# Designing a minibinder against LptA

A methionine followed by two leucines forms a hydrophobic stretch in an otherwise polar loop of the target, the lipopolysaccharide export system protein LptA from Xanthomonadaceae. An 86-residue minibinder is modelled against this loop and the strand before it. All structures and binding effects here come from calculation and would have to be checked at the bench.

Target sequence: MRPNPVNLLPALLLLAAASGAAAKSTDRKQPMDIAADSSDMLLNDDGVSKICGNVRISQGTLAIDADCAEVTRVKGDLTQVTLTGAPARLRQVNDNGEPMDASAARIIYFTKAAQITLSGGVVIDQPRGSMRGESIRYDLNTGRLNGGGDGSRIQMRLSPKPEGGG

Starting binder: DPEIRIRILADPDGALYAIIVYARFPKDERGKRKKAFRELQRKAKKLLKELKKKKTGVRAEYEAIRFNDKGSLFFVIFIRRDRKSQ

Backbone model:
């Protein structure tokens, strides 16, 4: 029995449209959607390995825009996506509804570890302040930003809370 | 020339379950649909072949879906996994 193409297409569109602005803690429960212009696609032993052309990855509120992405798979599972751009840009909303905006030459998403590493002229902006460095690690489970493990320095600028204390 | 786009969908555990290859046309170039369909089909079959060539335990099926008069042209590869316990 063949499905009607119209019925199949609306079902796929509904799945994509159902991706709402979920809280950060729920982002990892959402499907990963990798979109690109297809002019530069290479395949490797475990499937798609490199995609270039206005690459966008989304998973819940997490969104990363880049020029190219390399996908790493282990035993068939996507375990790492390496995104590069001039710069690559990352956006996400945390559980409190606060946005995070970041840019870097390279962004690596380790899907199983729920960690993101940013490198190369990293700038991270949040309502509570900004952070700059050459290598910064972002833990998606806790929302923590760490860096300087490679000997490089991190510059931080903290904003006072609007409520006047705390 | 038609603008070819790709979307790759993976579940939260990283398993790919669909690849959508589709063409967008400017409205005034819709007479090129037959050539674009053949190009989309060729690209989708090549991608499917590469997925099967390099991987065990994957059962990939495809459905070429076209819309006359009102629709876009697209090609969907459904990826079913024959995961084995470790």
């Amino acid at each position: 029995m063949r499905p009607n193409p119209v019925n199949l297409l609306p079902a796929l569109l509904l799945l994509a449209a159902a991706s709402g602005a979920a809280a950060k803690s729920t982002d990892r429960k959402q499907p990963m959607d990798i979109a690109a212009d297809s002019s530069d696609m290479l395949l490797n032993d475990d499937g798609v390995s490199k995609i270039c052309g206005n690459v966008r990855i989304s998973q819940g509120t997490l969104a990363i825009d880049a020029d190219c992405a390399e996908v790493t798979r282990v035993k068939g599972d996507l375990t790492q996506v390496t995104l590069t751009g001039a710069p690559a840009r990352l956006r996400q909303v945390n559980d409190n509804g606060e946005p995070m905006d970041a840019s870097a030459a390279r962004i690596i998403y380790f899907t199983k570890a729920a960690q993101i590493t940013l490198s190369g002229g990293v700038v991270i902006d949040q309502p509570r302040g900004s952070m700059r460095g050459e290598s910064i690690r972002y833990d998606l489970n806790t929302g923590r930003l760490n860096g300087g493990g490679d000997g490089s320095r991190i510059q931080m600028r903290l904003s006072p809370k609007p409520e006047g204390g705390g | 020339d038609p603008e070819i786009r790709i979307r790759i969908l993976a579940d939260p555990d990283g398993a790919l379950y669909a690849i959508i290859v589709y063409a967008r046309f400017p409205k005034d170039e819709r007479g090129k649909r037959k050539k674009a369909f053949r190009e989309l089909q060729r690209k989708a079959k090549k991608l499917l072949k590469e997925l099967k060539k390099k991987k065990t335990g994957v059962r990939a099926e495809y459905e070429a879906i076209r819309f006359n008069d009102k629709g876009s042209l697209f090609f969907v590869i459904f990826i079913r996994r024959d995961r084995k316990s470790q």

The binder's first strand pairs with the target through backbone hydrogen bonds, which join binder Ile6, Ile8 and Ala10 to target Ala36, Ile34 and Met32. Its first helix rests against target Leu43 and Asn44. Each design is made from, and compared with, the current lead, initially the starting binder.

## Lysine 54 to asparagine

Binder Lys54, in the first helix, lies against target Asn44. With asparagine here, predicted binding is improved, and the design becomes the current lead. Asn54 meets target Asp45 instead, and a short, neutral side chain may fit beside this loop more easily than a long, flexible one.

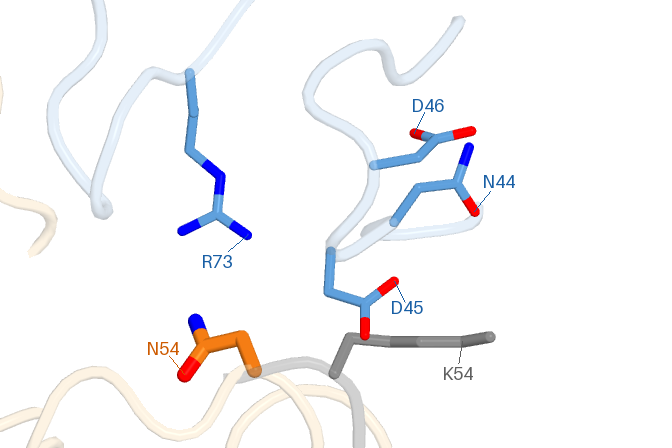
Lysine 54 to asparagine, with the old side chain in gray, the new one in orange and target Asn44, Asp45, Asp46 and Arg73 in blue. Throughout, dashed lines are the polar contacts of just the one model drawn; the description keeps to bonds found in a majority of the models.

## Leucine 9 to arginine

On the binder's pairing strand, Leu9 rests on target Asp33. The arginine design is expected to be a much weaker binder. It cannot be placed reliably on the target, so the chance of a salt bridge with Asp33 apparently does not make up for losing leucine.

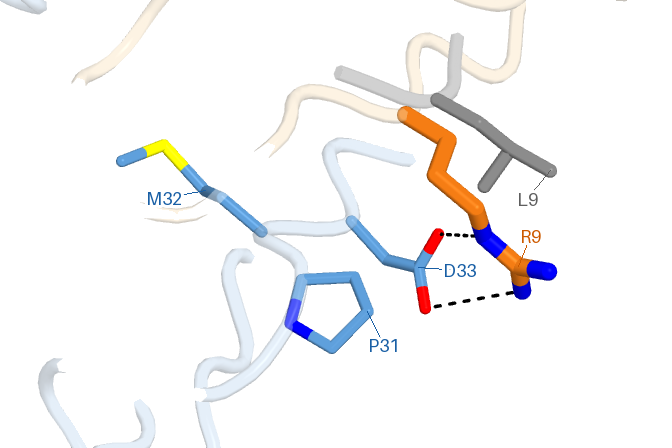
Leucine 9 to arginine, beside target Pro31, Met32 and Asp33.

## Alanine 10 to glycine

Binder Ala10 shares a backbone hydrogen bond with target Met32. Glycine is strongly disfavored by the calculation, and no dependable binding arrangement emerges. Glycine could make the same bond, but it removes the side chain and adds flexibility, which probably loosens the end of the strand.

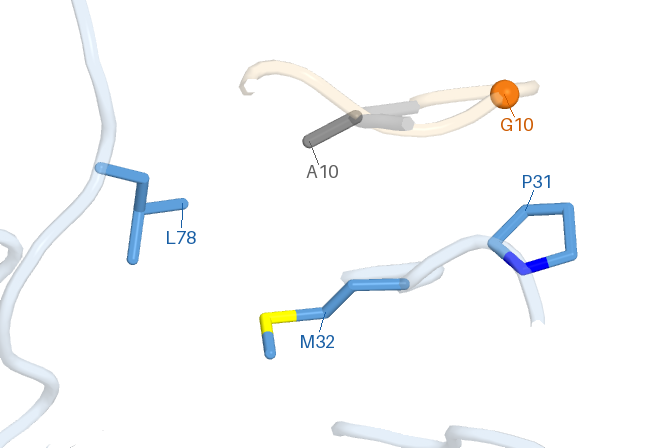
Alanine 10 to glycine, laid onto the earlier design's pose, with target Pro31, Met32 and Leu78.

## Glutamate 50 to isoleucine

From the binder's helix, Glu50 only grazes target Leu42 and Asn44. Predicted binding is essentially unchanged with isoleucine, so glutamate stays. Ile50 does settle against target Leu43 and Asp45, but the closer contact brings no evident benefit.

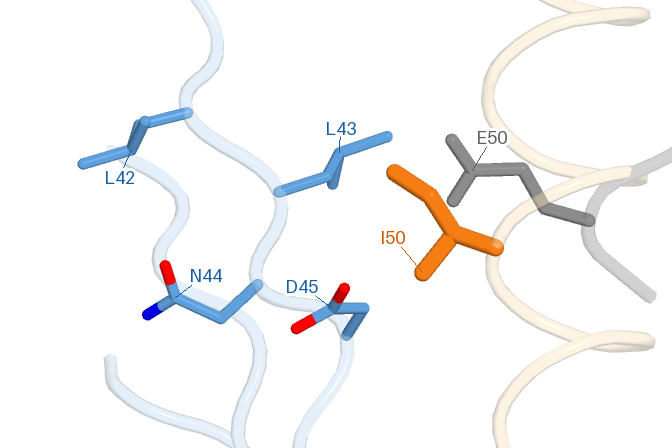
Glutamate 50 to isoleucine, near target Leu42, Leu43, Asn44 and Asp45.

## Leucine 9 to tyrosine

This mutation puts an aromatic ring in place of binder Leu9, the strand residue lying against target Asp33. The result is a far poorer predicted binder, with no trustworthy model of the complex. Tyrosine and arginine are both larger and more polar than leucine, which suggests that a compact, nonpolar side chain suits this position.

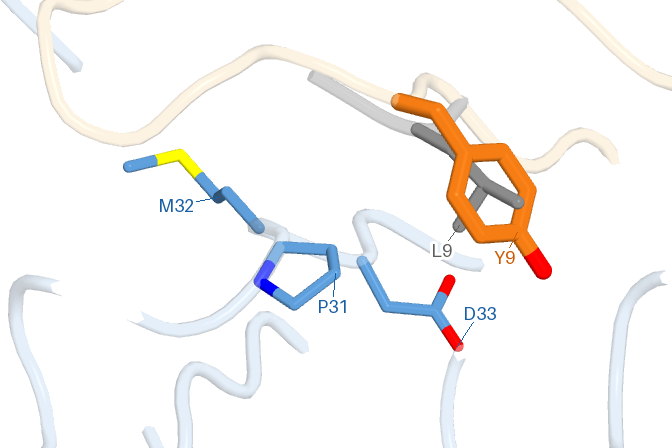
Leucine 9 to tyrosine, with target Pro31, Met32 and Asp33.

## Proline 12 to asparagine

In the loop after the pairing strand, binder Pro12 touches target Lys29 and Gln30. Asparagine reduces predicted binding and is not kept. Asn12 retains the Lys29 contact but loses Gln30, perhaps because the rigid proline ring holds the loop in a shape that reaches both.

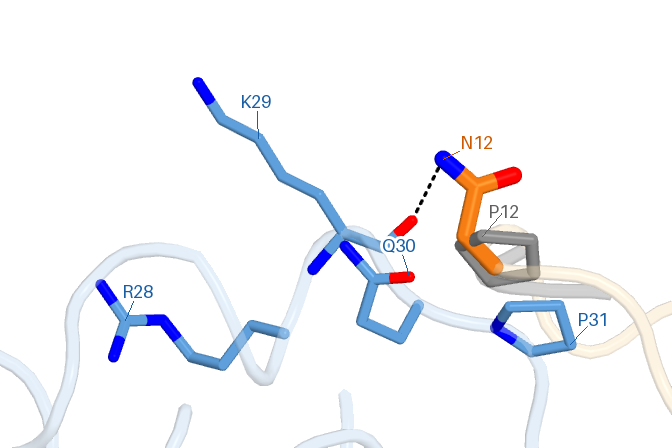
Proline 12 to asparagine, beside target Arg28, Lys29, Gln30 and Pro31.

## Arginine 7 to glutamate

Binder Arg7, on the pairing strand, forms a salt bridge with target Asp33 and leans on Ala35. Reversing its charge leaves predicted binding about the same, and the current lead keeps arginine. Glu7 still touches Ala35 but now brings a negative charge close to Asp33. The salt bridge therefore seems to contribute little, possibly because water screens it.

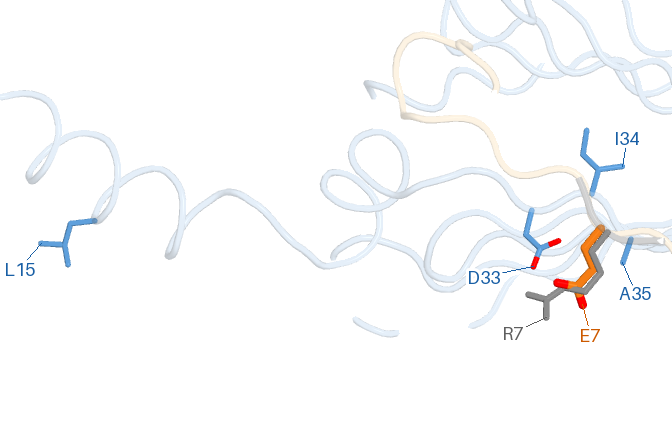
Arginine 7 to glutamate, with target Leu15, Asp33, Ile34 and Ala35.

## Isoleucine 4 to phenylalanine and leucine 47 to tyrosine

Binder Ile4, early in the first strand, lies against target Ser38 and shares a backbone hydrogen bond with it, while binder Leu47 in the helix contacts target Met41. The double mutant is expected to be a stronger binder and becomes the current lead.

Both new rings make only glancing contact with the target, Phe4 at Ala36, Asp37 and Ser38, and Tyr47 at Asp40, Met41 and Leu43. These contacts do not explain the gain, and neither mutation can be credited alone.

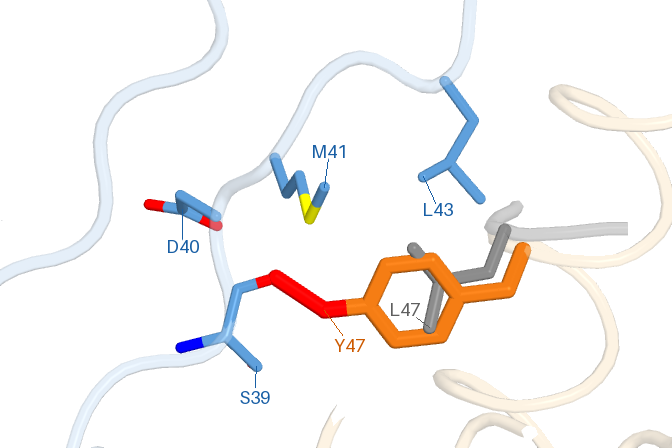
Leucine 47 to tyrosine, near target Ser39, Asp40, Met41 and Leu43.

## Isoleucine 19 to phenylalanine

Ile19, on the binder's second strand, sits against target Leu43. Predicted binding is sharply reduced with phenylalanine, and the binder's placement becomes uncertain. The ring may be too bulky for a space that suits the branched, strand-favoring isoleucine.

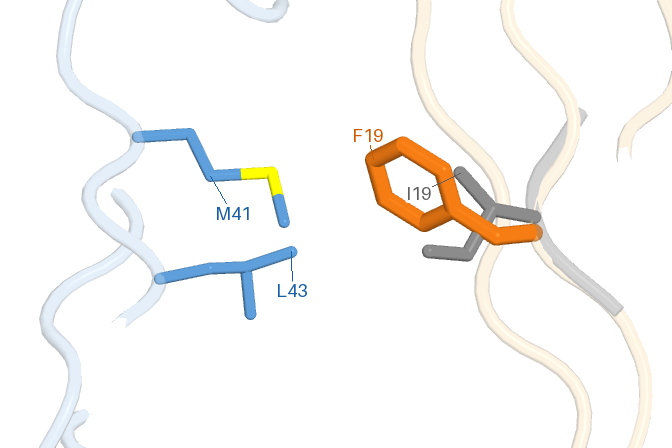
Isoleucine 19 to phenylalanine, with target Met41 and Leu43.

## Isoleucine 8 to methionine and leucine 51 to tyrosine

Binder Ile8 pairs its backbone with target Ile34 and rests on Met41, whereas Leu51 in the binder's helix has no consistent target contact. Together the mutations are disfavored by the calculation, and neither is kept. Met8 preserves the backbone bond but loses Met41, and Tyr51 finds no lasting partner on the target. The lost packing is a plausible cause, though an effect of Tyr51 on the binder's fold cannot be excluded.

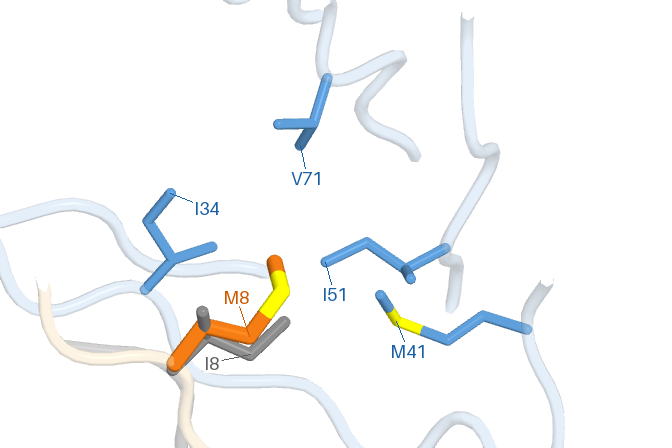
Isoleucine 8 to methionine, among target Ile34, Met41, Ile51 and Val71.

## Isoleucine 8 to asparagine

Here binder Ile8, with its backbone bond to target Ile34 and its contact with Met41, is mutated alone. The design is a much poorer predicted binder and yields no reliable complex. Asparagine is polar and less suited to a strand, so it probably fits these hydrophobic surroundings badly. Both designs that alter this position are consistent with a preference for a branched, nonpolar side chain.

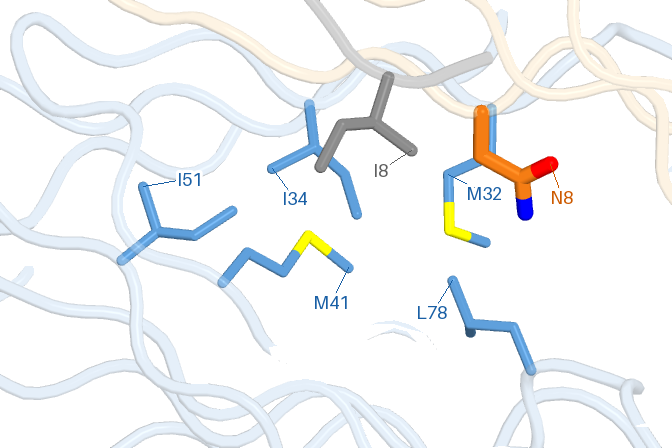
Isoleucine 8 to asparagine, laid onto the earlier design's pose, with target Met32, Ile34, Met41, Ile51 and Leu78.

## Tyrosine 47 to leucine and asparagine 54 to lysine

Two positions in the binder's helix return to their starting residues, while Phe4 remains. In the current lead, Tyr47 brushes target Asp40, Met41 and Leu43, and Asn54 contacts target Asp45. The calculation heavily disfavors the reversal, so Tyr47 and Asn54 stay.

Leu47 now lies against target Met41 and Leu43, and Lys54 against Leu43 and Asn44, but binder Ile19 loses its contact with Leu43. The target loop may be seated less well as a whole. Phe4 alone appears insufficient to sustain the predicted gains, although this design does not separate the two helix positions.

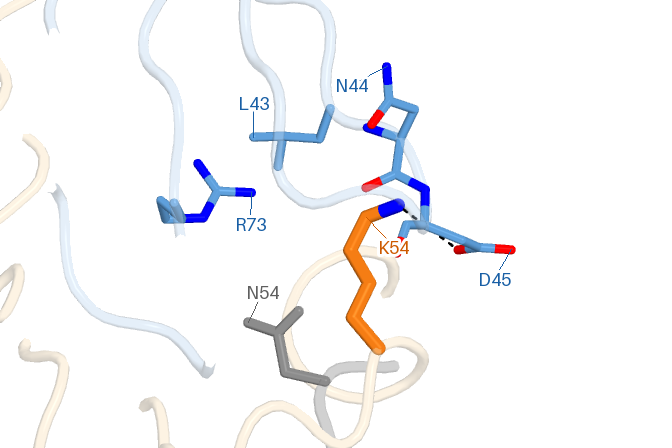
Asparagine 54 to lysine, beside target Leu43, Asn44, Asp45 and Arg73.

## Glycine 14 to alanine

Gly14, in the loop between the binder's first two strands, makes a backbone hydrogen bond with target Leu78. With alanine, the design is expected to be a far weaker binder, and its position on the target is unresolved. The loop may need backbone angles that glycine adopts most easily, or it may lack room for a methyl group.

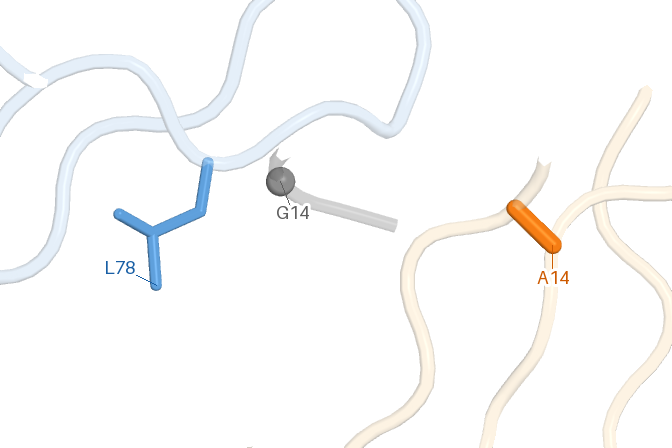
Glycine 14 to alanine, laid onto the earlier design's pose, with target Leu78.

## Tyrosine 17 to methionine

Binder Tyr17, on the second strand, lies against target Pro31. Predicted binding is reduced with methionine, and the current lead stands. Met17 makes no persistent target contact, and binder Leu16 loses target Arg73. New contacts from binder Arg5 to target Asp37 and from binder Ala10 to target Leu78 apparently do not compensate. Aromatic rings stack well on proline, which may explain the preference for tyrosine.

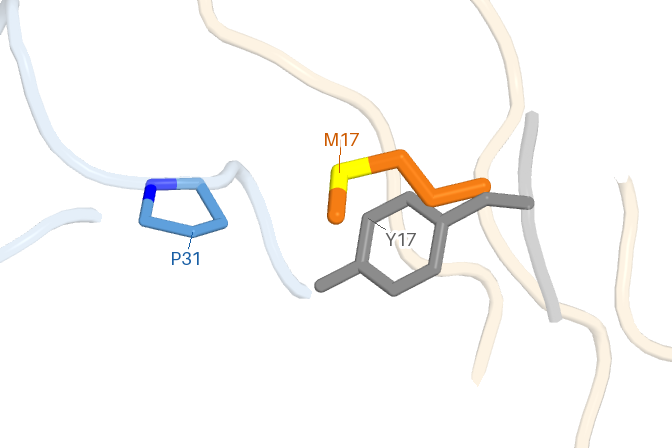
Tyrosine 17 to methionine, next to target Pro31.

## Alanine 10 to phenylalanine

At the end of the pairing strand, binder Ala10 engages the target through its backbone bond with Met32. Phenylalanine gives a better predicted binder and is carried forward. Phe10 keeps that bond and reaches target Ile34, Arg73 and Leu78. It probably fills a largely hydrophobic space that alanine leaves open and glycine would leave emptier still.

Elsewhere, binder Arg5, Ile6 and Ile8 gain contacts with target Asp37, Ser38 and Leu42, respectively. Binder Ile19 loses target Leu43, and binder Arg81 loses its salt bridge with target Asp77.

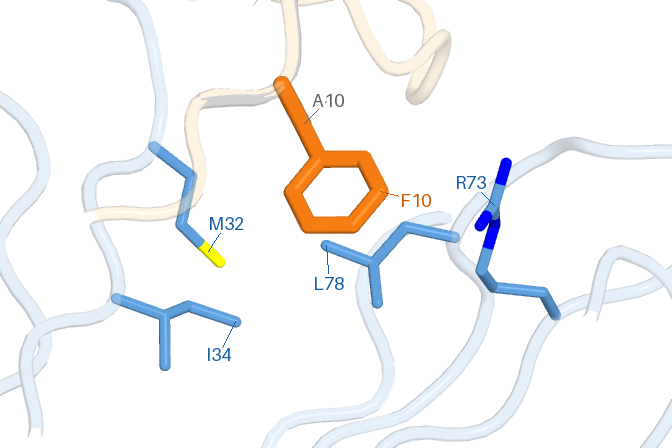
Alanine 10 to phenylalanine, with target Met32, Ile34, Arg73 and Leu78.

## The design with Phe4, Phe10, Tyr47 and Asn54

The best design overall combines isoleucine 4 to phenylalanine, alanine 10 to phenylalanine, leucine 47 to tyrosine and lysine 54 to asparagine. It is expected to be a much stronger binder than the starting design, and its interface is modelled with confidence. In this complex, binder Phe4 rests on target Ser38 and Ser39, while binder Tyr47 lies against target Leu43 and Asp45 and hydrogen bonds to Asp45 and Arg73.

Final binder: DPEFRIRILFDPDGALYAIIVYARFPKDERGKRKKAFRELQRKAKKYLKELKKNKTGVRAEYEAIRFNDKGSLFFVIFIRRDRKSQ

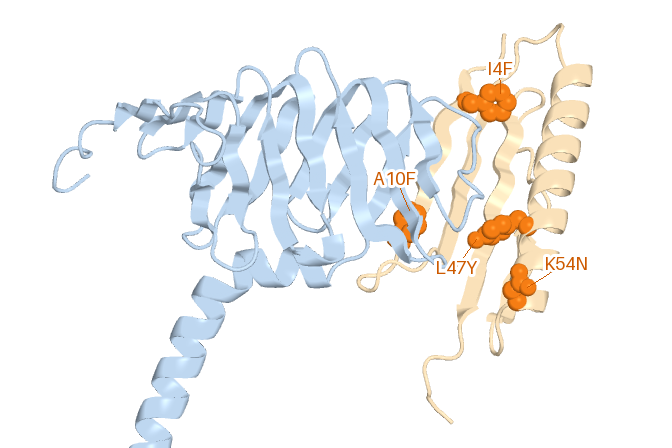
The whole final complex, with the target in pale blue, the binder in pale orange and the side chains that differ from the start as orange spheres.

## What LptA wants from a binder

The predictions favor a strand that pairs with target Ala36, Ile34 and Met32 through binder positions 6, 8 and 10, backed by hydrophobic packing. Target Met41 is the focus of that packing, surrounded by binder Ile6, Ile8, Ile19, Val21, Leu40, Lys43 and Phe75.

On the binder, they favor branched, nonpolar side chains at 8, 9 and 19, aromatic rings at 10 and 17, and a loop shaped by Pro12 and Gly14. Tyr47 and Asn54 are favored as a pair beside target Asp45, whereas reversing the charge at 7 or adding a hydrophobic contact at 50 makes little predicted difference. The calculations argue most strongly against asparagine at 8, large polar residues at 9, glycine at 10, even a methyl side chain at 14, and phenylalanine at 19.